Side-chain substitutions in an antibody Fv directed at a DUF2288 domain-containing protein

The starting design was an antibody Fv with these heavy-chain and light-chain sequences: VH: EVQLVQSGAEVKKPGASVKVSCKASGYSLFDYLMHWVRQAPGQGLEWIGGINPLFGSIVYRRKFQGRVTMTADTSTSTVYMELSSLRSEDTAVYYCARFSERIGFDVWGQGTLVTVSS VL: DVQVTQSPSSLSASVGDRVTITCRSSQSLLSLYGINFLSWYLHKPGKAPQLLIYEASKRASGVPDRFSGSGSGTDFTLTISSLQPEDFATYYCMQSRGFPPTFGQGTKVEIK

Its target was a DUF2288 domain-containing protein from Cyanobacteriota, or possibly one domain of it: MGNIHEQLLEELAEVEWSDLIPHAQRDALIVVSDSLNLIEVAEAIAGDRVAQVQNWIGEKLLEKPTQEQLSDWNSHPDNLFNTLIVQPFVLIQAVV

Predicted complex (target, then binder):
């Protein structure tokens, strides 16, 4: 078993919105700001760094999808996101 | 040890409400989703809905929308499910279970029998 | 809703027997992540359900080696290689690829 960082790199995937919809419907998506590194956020969640995660939420760097985002993405279901499934959530970041 | 401990059995009349508690220990409530699943006598398992304690948000299966309320008290590590306007077909064992999008339901409460009879 | 259907609905077997239970999904459970969103649970009367298998084939912590899962897409199998007295229970598959999560109708395994 490699370290968590290497495991997360292997699991990082580019995923279409259409494949993410059920995770959104279960309220399990976290939208990660493009100012953050997706792997670093995943490591913090996997490492149970609750205070750091809550700080990012307070700064609006981690958010639930907004209604406007969901409406837009539902209209473009082939939009791509960098995605990690990190227990218990699914982290997404728009492909730039 | 991770545990989910639920409140005890309830007997209710049609039209009443029931509120079931689920106390978590051995992990932070913020680290998992908490869902509720029930099993009526002689039937299979049925998902009801869940709460995301990290954002304080909820989702319900459509058939329960309007009758179910889920809440979390992070200070006591306890989640609650309240089901109102009870009918005889709501007689079931109700389980809380923590949920992960990758794994499913890895730890379950012991179950709470709710009996609805006139 | 995505439907999952188990077969058989019940069976009787002896200690030491190999037992197989199938789960068939109305839609593919294989995601673009390369993960099959299919899990298996054991449930005894009066007890909490217990996770056995997740991602179709990965054994949950503490689950004995005699339990294994296989399959991908729409067809999945739970195998108990040598049935033990403590294995009589009802077994459920559950899909979590779609919303809502849904369970199979269950397979009751009875020991002769």
């Amino acid at each position: 078993m490699g370290n968590i960082h290497e495991q997360l790199l292997e699991e990082l995937a580019e995923v279409e919105w259409s494949d993410l919809i059920p995770h959104a419907q279960r309220d399990a998506l976290i939208v990660v700001s493009d100012s953050l590194n997706l792997i670093e956020v995943a490591e913090a969640i996997a490492g149970d760094r609750v205070a750091q995660v809550q700080n990012w939420i307070g700064e609006k760097l981690l958010e639930k999808p907004t209604q406007e985002q969901l409406s837009d993405w539902n209209s473009h279901p082939d939009n791509l996101f960098n995605t990690l499934i990190v227990q218990p959530f699914v982290l997404i970041q728009a492909v730039v | 040890e991770v545990q989910l401990v639920q409140s005890g059995a309830e007997v209710k009349k049609p039209g009443a409400s029931v509120k079931v508690s689920c106390k978590a220990s051995g992990y932070s409530l913020f680290d998992y989703l908490m869902h509720w699943v029930r099993q009526a006598p002689g039937q299979g398992l049925e998902w009801i809905g869940g709460i995301n304690p990290l954002f304080g948000s909820i989702v319900y299966r459509r058939k329960f929308q309007g009758r179910v309320t889920m809440t979390a008290d992070t200070s006591t590590s306890t989640v609650y499910m309240e089901l109102s306007s009870l009918r005889s077909e709501d007689t079931a064992v109700y389980y809380c279970a923590r949920f992960s999008e990758r794994i499913g339901f890895d730890v379950w409460g012991q179950g709470t029998l709710v009996t609805v009879s006139s | 809703d995505v439907q999952v259907t188990q077969s058989p609905s019940s069976l009787s077997a002896s200690v030491g027997d190999r037992v197989t239970i199938t789960c068939r999904s109305s839609q593919s459970l294989l995601s673009l992540y390369g993960i099959n969103f299919l899990s298996w649970y054991l449930h005894k009367p009066g007890k909490a359900p217990q996770l056995l298998i997740y991602e179709a084939s990965k054994r949950a912590s503490g689950v004995p080696d005699r339990f294994s899962g296989s399959g991908s897409g729409t067809d999945f199998t739970l195998t108990i290689s040598s049935l033990q007295p403590e294995d009589f229970a009802t077994y459920y598959c559950m899909q979590s690829r779609g919303f809502p999560p849904t369970f199979g109708q269950g397979t009751k395994v009875e020991i002769k």

All structures and binding effects described here were computed, and none was measured. Residues are numbered sequentially along each chain, without an antibody numbering scheme.

In the starting model, heavy-chain L54 and F55 of CDR-H2 covered a hydrophobic patch around target I30 and I57, while CDR-H1 lay near target D48 and V50. CDR-H3 ran along target I85, Q87 and P88, with heavy-chain E101 and R102 forming salt bridges to target R26 and E11, respectively. CDR-L1 met target V15, D19 and H23, and CDR-L3 joined the heavy chain in surrounding target R26. Each design was compared with its parent, the best design up to that point.

1. My guess was that heavy-chain N52M/F55D would greatly weaken binding. In the parent's CDR-H2, N52 hydrogen-bonded to the backbone of target D27, and F55 lay against target I30, I57, E63 and K64. The variant could not be placed reliably on the target. Losing the amide or bringing a charge to the hydrophobic patch could each have been responsible.

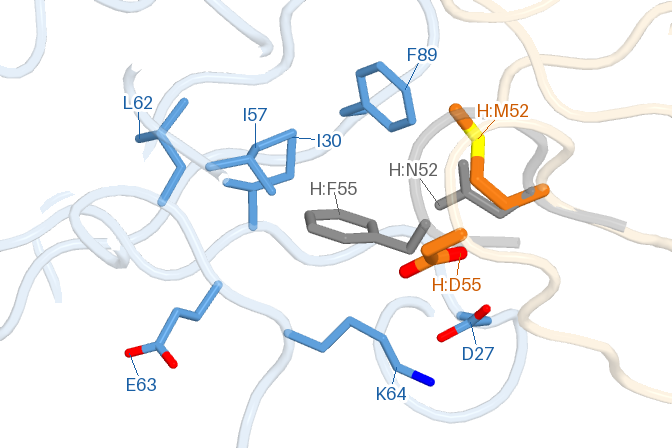
Heavy-chain N52M/F55D laid onto the parent's pose near target D27, I30, I57 and K64, with old side chains gray, new ones orange and target residues blue. These views use one predicted model apiece and draw its polar contacts as dashes; the text counts only contacts that most of the models share.

2. There was reason to expect that light-chain P101W would make binding much weaker. The CDR-L3 proline had rested against target R26, and no dependable pose emerged with tryptophan. An indole was probably too large for a site where several binder residues already converged.

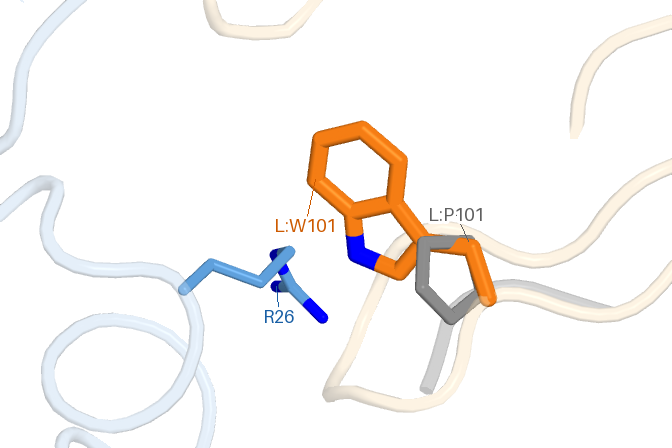
Light-chain P101W laid onto the parent's pose beside target R26.

3. The heavy-chain S57E variant was dropped, with far poorer predicted binding. The CDR-H2 serine had hydrogen-bonded to target D27 and touched target K64. The variant's position was uncertain, but glutamate would have replaced a small hydrogen-bond donor with a longer, negative side chain, plausibly repelled by that aspartate despite the nearby lysine.

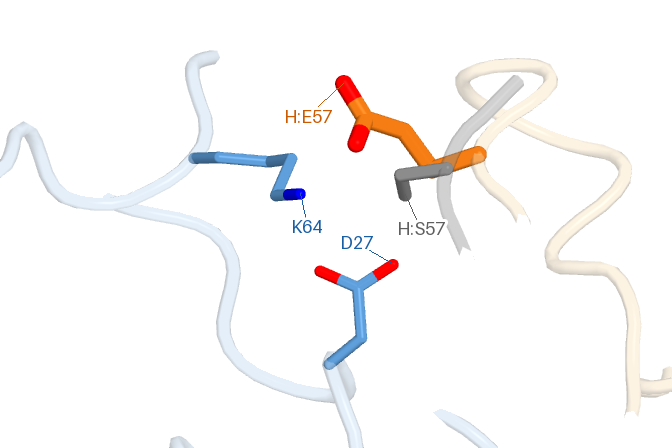
Heavy-chain S57E with target D27 and K64.

4. Applied to the starting design, heavy-chain S100G was predicted to benefit binding, and it was carried forward. The CDR-H3 serine had leaned on target P88, whereas glycine only grazed target Q87 and P88. Added contact did not explain the gain. Glycine may have relieved crowding or allowed a more comfortable backbone conformation.

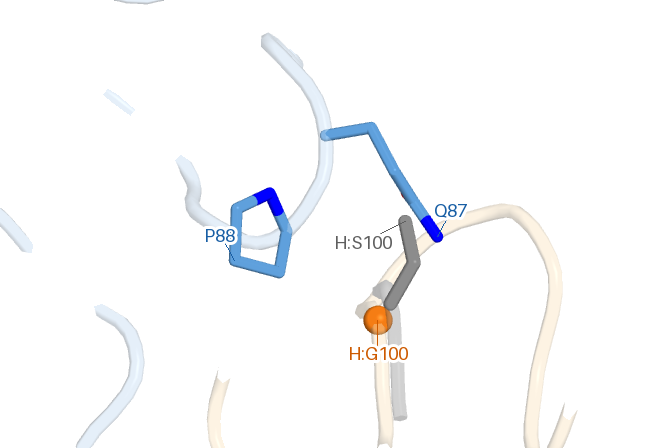
Heavy-chain S100G with target Q87 and P88.

5. My guess was that heavy-chain D31F would strengthen binding, and this design became the parent. The CDR-H1 aspartate had held its negative charge close to target D48. Phenylalanine instead nestled among target I45, D48, R49, V50 and V53, although heavy-chain L54 lost its contact with the last of these. The substitution probably both removed a repulsion and covered nonpolar surface that aspartate had left unused.

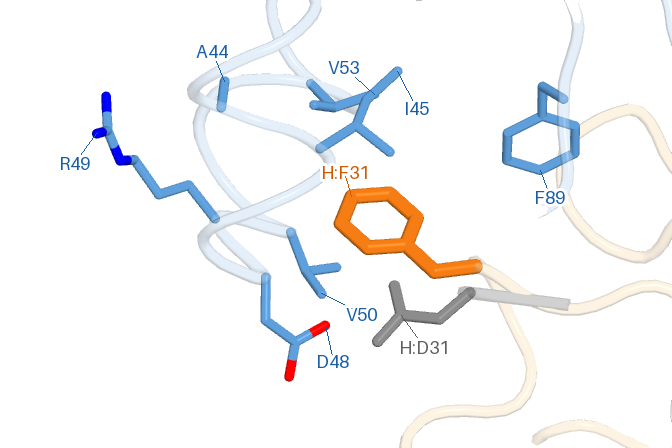
Heavy-chain D31F with target I45, D48, R49, V50 and V53.

6. There was reason to expect that heavy-chain L33Q/light-chain L32Q would make binding neither stronger nor weaker, so the parent stayed. In CDR-H1, leucine's contacts with target P88 and F89 gave way to a hydrogen bond to the P88 backbone. In CDR-L1, where the parent's leucine had no persistent contact, glutamine reached target V15, E16 and D19, forming hydrogen bonds with the latter two. The new bonds may only have repaid the cost of taking polar groups out of water, or the two substitutions may have offset each other.

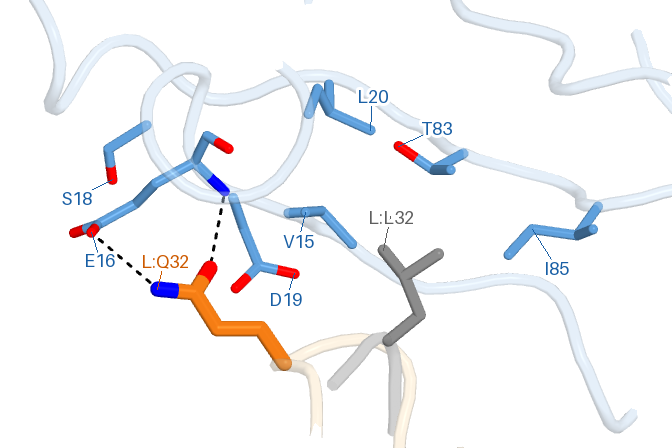
Light-chain L32Q with target V15, E16 and D19.

7. The heavy-chain F55A variant was set aside, being predicted to bind far more weakly. Phenylalanine had spanned target I30, I57, E63 and K64, but alanine reached only K64. Because this single substitution introduced no charge, it suggested that the ring's coverage of the patch was itself a major part of the interface.

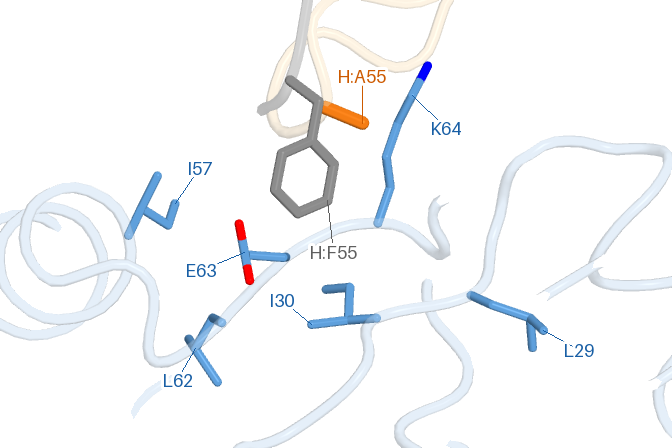
Heavy-chain F55A with target I30, I57, E63 and K64.

8. Applied to the parent, heavy-chain Y32S was predicted to improve binding, and it was kept. The CDR-H1 tyrosine had by now only brushed target P88, and serine made similarly faint contact with target P88 and F89. Its neighbours gained contacts, heavy-chain F31 with target F89 and heavy-chain L33 with target A28. The benefit was perhaps indirect, with a smaller residue letting the loop settle.

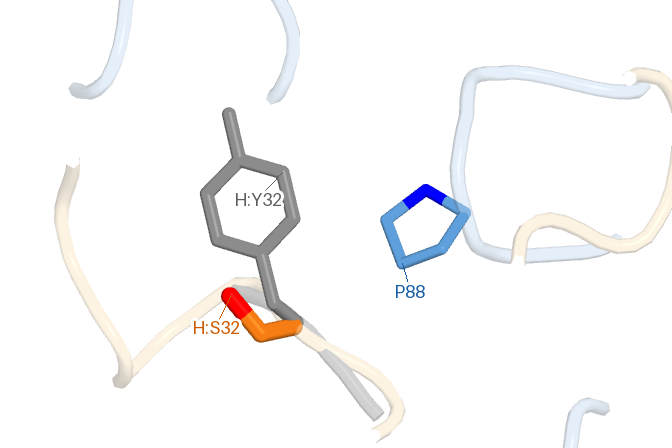
Heavy-chain Y32S with target P88.

9. My guess was that light-chain S31L/F37Y would strengthen binding, and both substitutions passed into the parent. Serine in CDR-L1 had scarcely reached target D19, whereas leucine lay across target D19, P22 and H23. Phenylalanine had rested on target H23, while tyrosine only skimmed target H23 and R26. Elsewhere, heavy-chain S28 gained a hydrogen bond to target D48, and heavy-chain E101 traded target A28 and P88 for I85. Leucine's wider coverage was a plausible contributor, but neither substitution was tested alone.

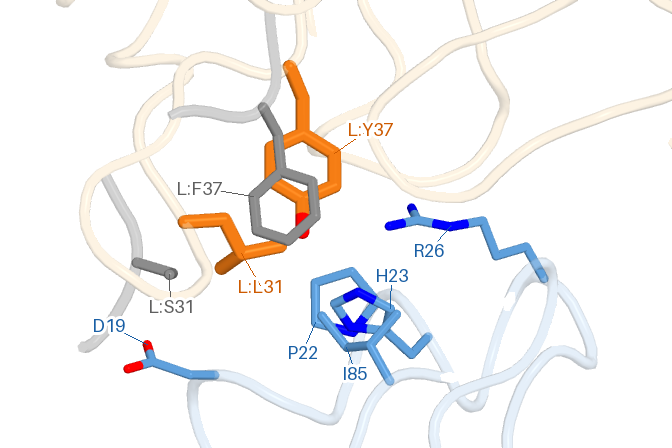
Light-chain S31L/F37Y with target D19, P22, H23 and R26.

10. There was reason to expect that heavy-chain L54W would make binding much weaker. The CDR-H2 leucine had fitted against target I30, I57 and F89. Tryptophan kept those partners and added target I45 and V53, while heavy-chain S28 lost its bond to target D48. The contacts alone did not explain so large a loss. The indole may have crowded a surface already occupied by heavy-chain F31.

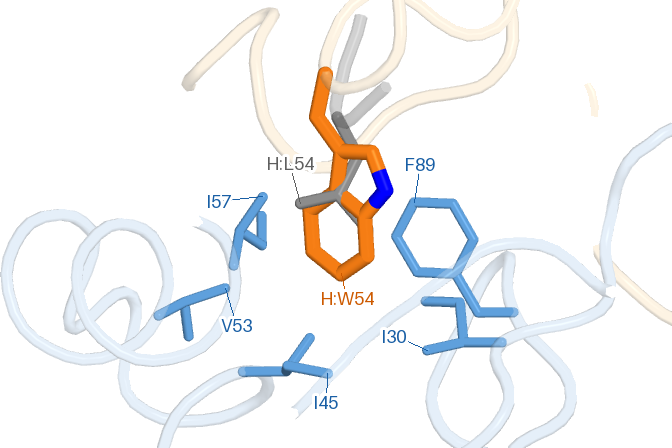
Heavy-chain L54W with target I30, I45, V53, I57 and F89.

11. The heavy-chain G100Y/E101V variant was dropped, with weaker predicted binding. Tyrosine pressed against target Q87 and P88, which glycine had hardly met. Valine retained glutamate's contacts with target I85, Q87 and V90 and added P88, but lost the hydrogen bond to target H23. Either that loss or the added bulk in CDR-H3 could have outweighed the extra nonpolar contact.

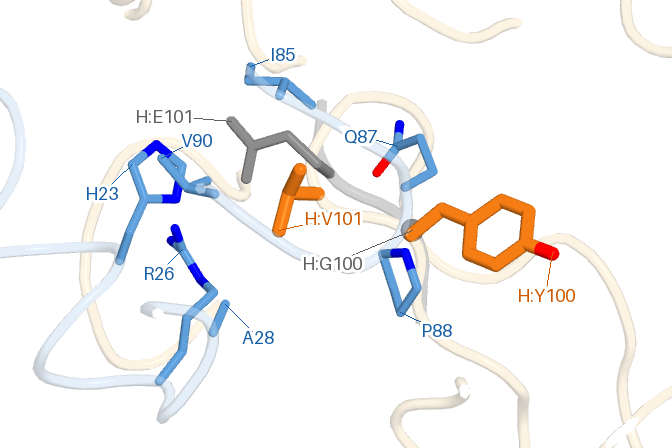
Heavy-chain G100Y/E101V with target H23, I85, Q87, P88 and V90.

12. Applied to the parent, heavy-chain R102W was predicted to be neutral for binding and was not retained. This CDR-H3 arginine no longer formed its original salt bridge and only grazed target I85. Tryptophan made fuller contact with that isoleucine, while light-chain L32 lost contact with target D19. Tolerance of so different a side chain suggested that the position contributed little in this parent.

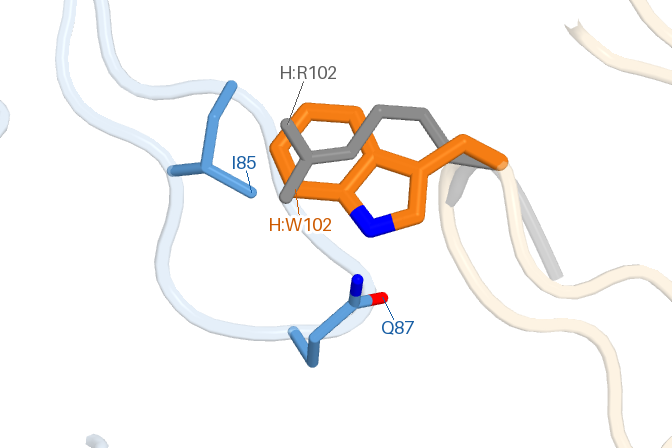
Heavy-chain R102W with target I85 and Q87.

13. My guess was that heavy-chain L33P would weaken binding severely. Leucine had touched target A28, P88 and F89, and proline kept only P88. Heavy-chain N52 also lost its bond to target D27, and heavy-chain V59 its contact with target R26. Since glutamine had been tolerated here in the paired substitution of design 6, proline's constrained backbone and missing amide hydrogen seemed likelier causes than the loss of leucine alone.

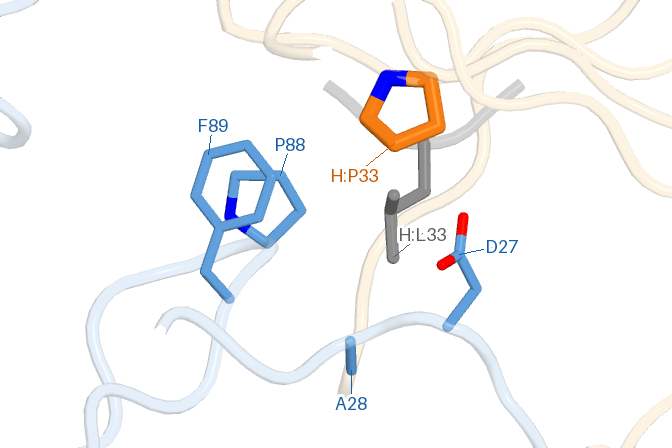
Heavy-chain L33P with target D27, A28, P88 and F89.

14. There was reason to expect that heavy-chain F55W would leave binding about the same, and the parent kept phenylalanine. Tryptophan preserved the contacts with target I30, I57, E63 and K64, though not that with L62. Set beside the alanine variant, this suggested that the patch needed a broad hydrophobic face, which either aromatic residue could supply.

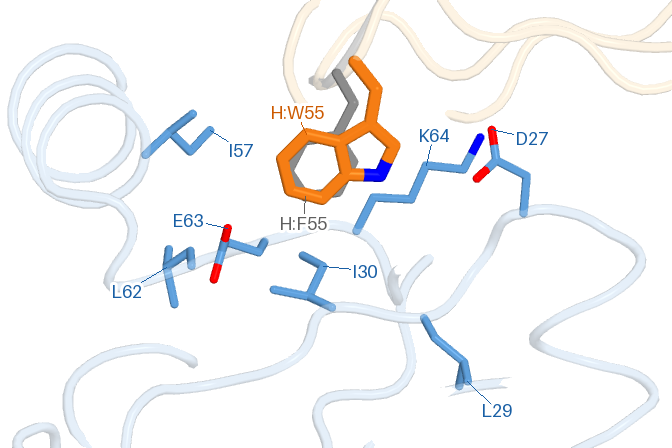
Heavy-chain F55W with target I30, I57, L62, E63 and K64.

15. The light-chain L31F variant was passed over, its computed binding being weaker. Phenylalanine kept leucine's contacts with target D19 and H23 but exchanged target P22 for V15, and neighbouring light-chain L32 lost contact with target D19. A branched aliphatic side chain apparently suited this helical surface better than a larger, flat ring.

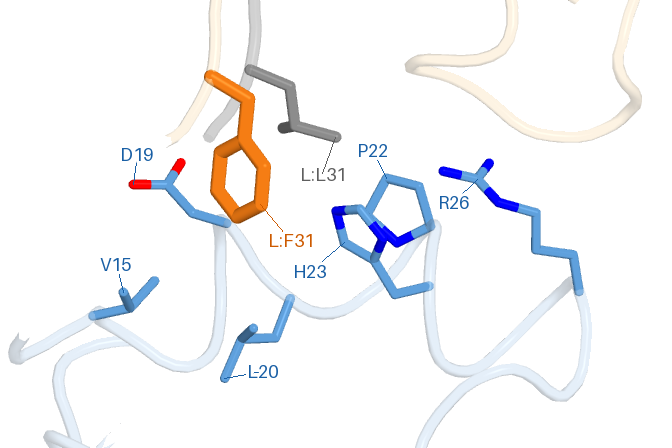
Light-chain L31F with target V15, D19, P22 and H23.

16. Applied to the parent, heavy-chain F55R/I103N was predicted to be highly detrimental to binding. Arginine formed a salt bridge with target D27 and hydrogen bonds to the backbone of target D27 and L29, but gave up the ring's contacts with target I57, L62 and E63. In CDR-H3, asparagine hydrogen-bonded to target Q87, which isoleucine had only brushed. The two effects were not separated, although the result fitted the idea that polar bonds could not replace aromatic coverage at heavy-chain position 55.

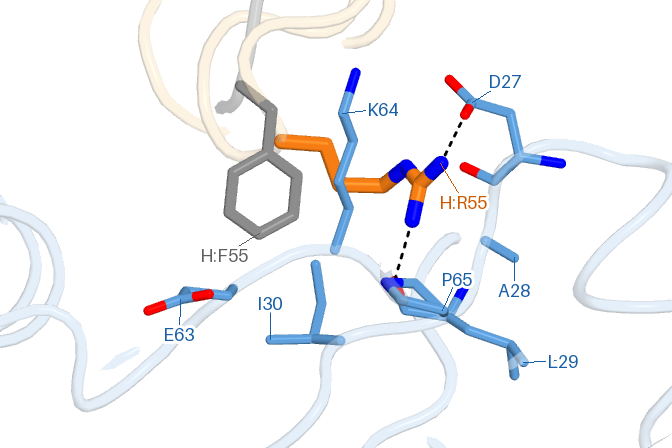
Heavy-chain F55R with target D27, L29, I30, E63 and K64.

17. My guess was that heavy-chain R102K/light-chain F99N would sharply weaken binding. Lysine lost even the arginine's faint contact with target I85. In CDR-L3, phenylalanine had lain against target Q25 and R26; asparagine still touched R26 and hydrogen-bonded to the Q25 backbone. Heavy-chain V59 also lost contact with target R26. The tolerance seen in design 12 made the missing ring the likelier cause, but no single substitution confirmed this.

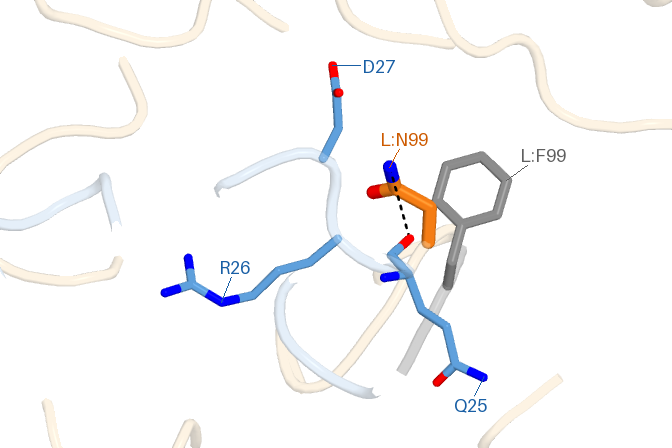
Light-chain F99N with target Q25, R26 and D27, the parent laid onto the variant's pose.

18. There was reason to expect that light-chain Y33R/S96D would make binding neither stronger nor weaker, and the parent stood. In CDR-L1, tyrosine's contacts with target A13 and I85 were exchanged for a hydrogen bond from arginine to the backbone of target E11. In CDR-L3, aspartate preserved serine's bond to target R26, presumably because it came from the binder's backbone, although light-chain R97 lost a similar bond. Gains and losses may have balanced.

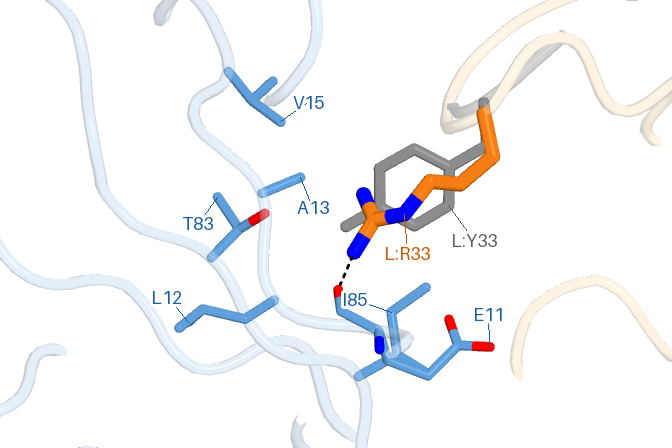
Light-chain Y33R with target E11, A13 and I85.

The best design overall was design 9, which combined heavy-chain D31F/Y32S/S100G with light-chain S31L/F37Y. It was predicted to bind far better than the starting design, and its interface was modelled with confidence.

Its sequences were: VH: EVQLVQSGAEVKKPGASVKVSCKASGYSLFFSLMHWVRQAPGQGLEWIGGINPLFGSIVYRRKFQGRVTMTADTSTSTVYMELSSLRSEDTAVYYCARFGERIGFDVWGQGTLVTVSS VL: DVQVTQSPSSLSASVGDRVTITCRSSQSLLLLYGINYLSWYLHKPGKAPQLLIYEASKRASGVPDRFSGSGSGTDFTLTISSLQPEDFATYYCMQSRGFPPTFGQGTKVEIK

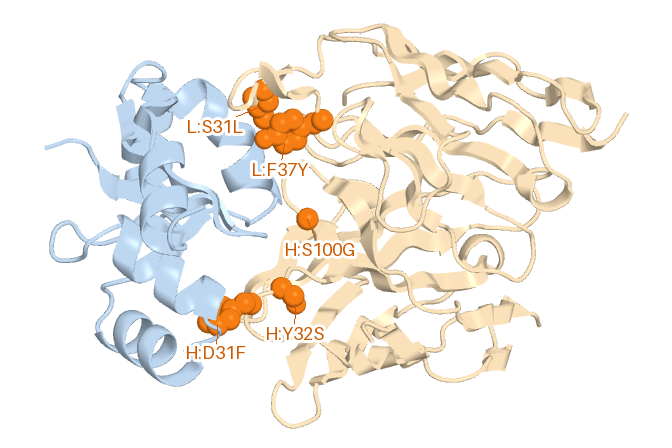
The whole final complex, with the target pale blue, the binder pale orange and the side chains that differ from the start as orange spheres.

The predictions favored a binder that covered the target's hydrophobic surface at I30, I45, V53, I57 and F89 with side chains of matching size. In the heavy chain, this meant phenylalanine at 31, leucine at 54 and phenylalanine or tryptophan at 55. Beside target P88, small residues did best, with serine at heavy-chain 32 and glycine at heavy-chain 100. The favored design also kept hydrogen bonds from heavy-chain N52 and S57 to target D27 and from heavy-chain E101 to target H23, though of these only the serine was varied alone. Light-chain L31, introduced together with Y37, covered the target helix from D19 to H23, while light-chain F99 and P101 were best left in place near target R26. Heavy-chain 102 and light-chain 32, 33 and 96 appeared more permissive.

The predictions argued against acidic residues at heavy-chain 31 and 57, which faced target aspartates, and against small or charged residues at heavy-chain 55. They also disfavored proline at heavy-chain 33 and large aromatic rings at heavy-chain 54 or light-chain 31 and 101. Extra contacts or hydrogen bonds did not by themselves improve predicted binding, which seemed to depend more on matching each side chain's size and charge to its site.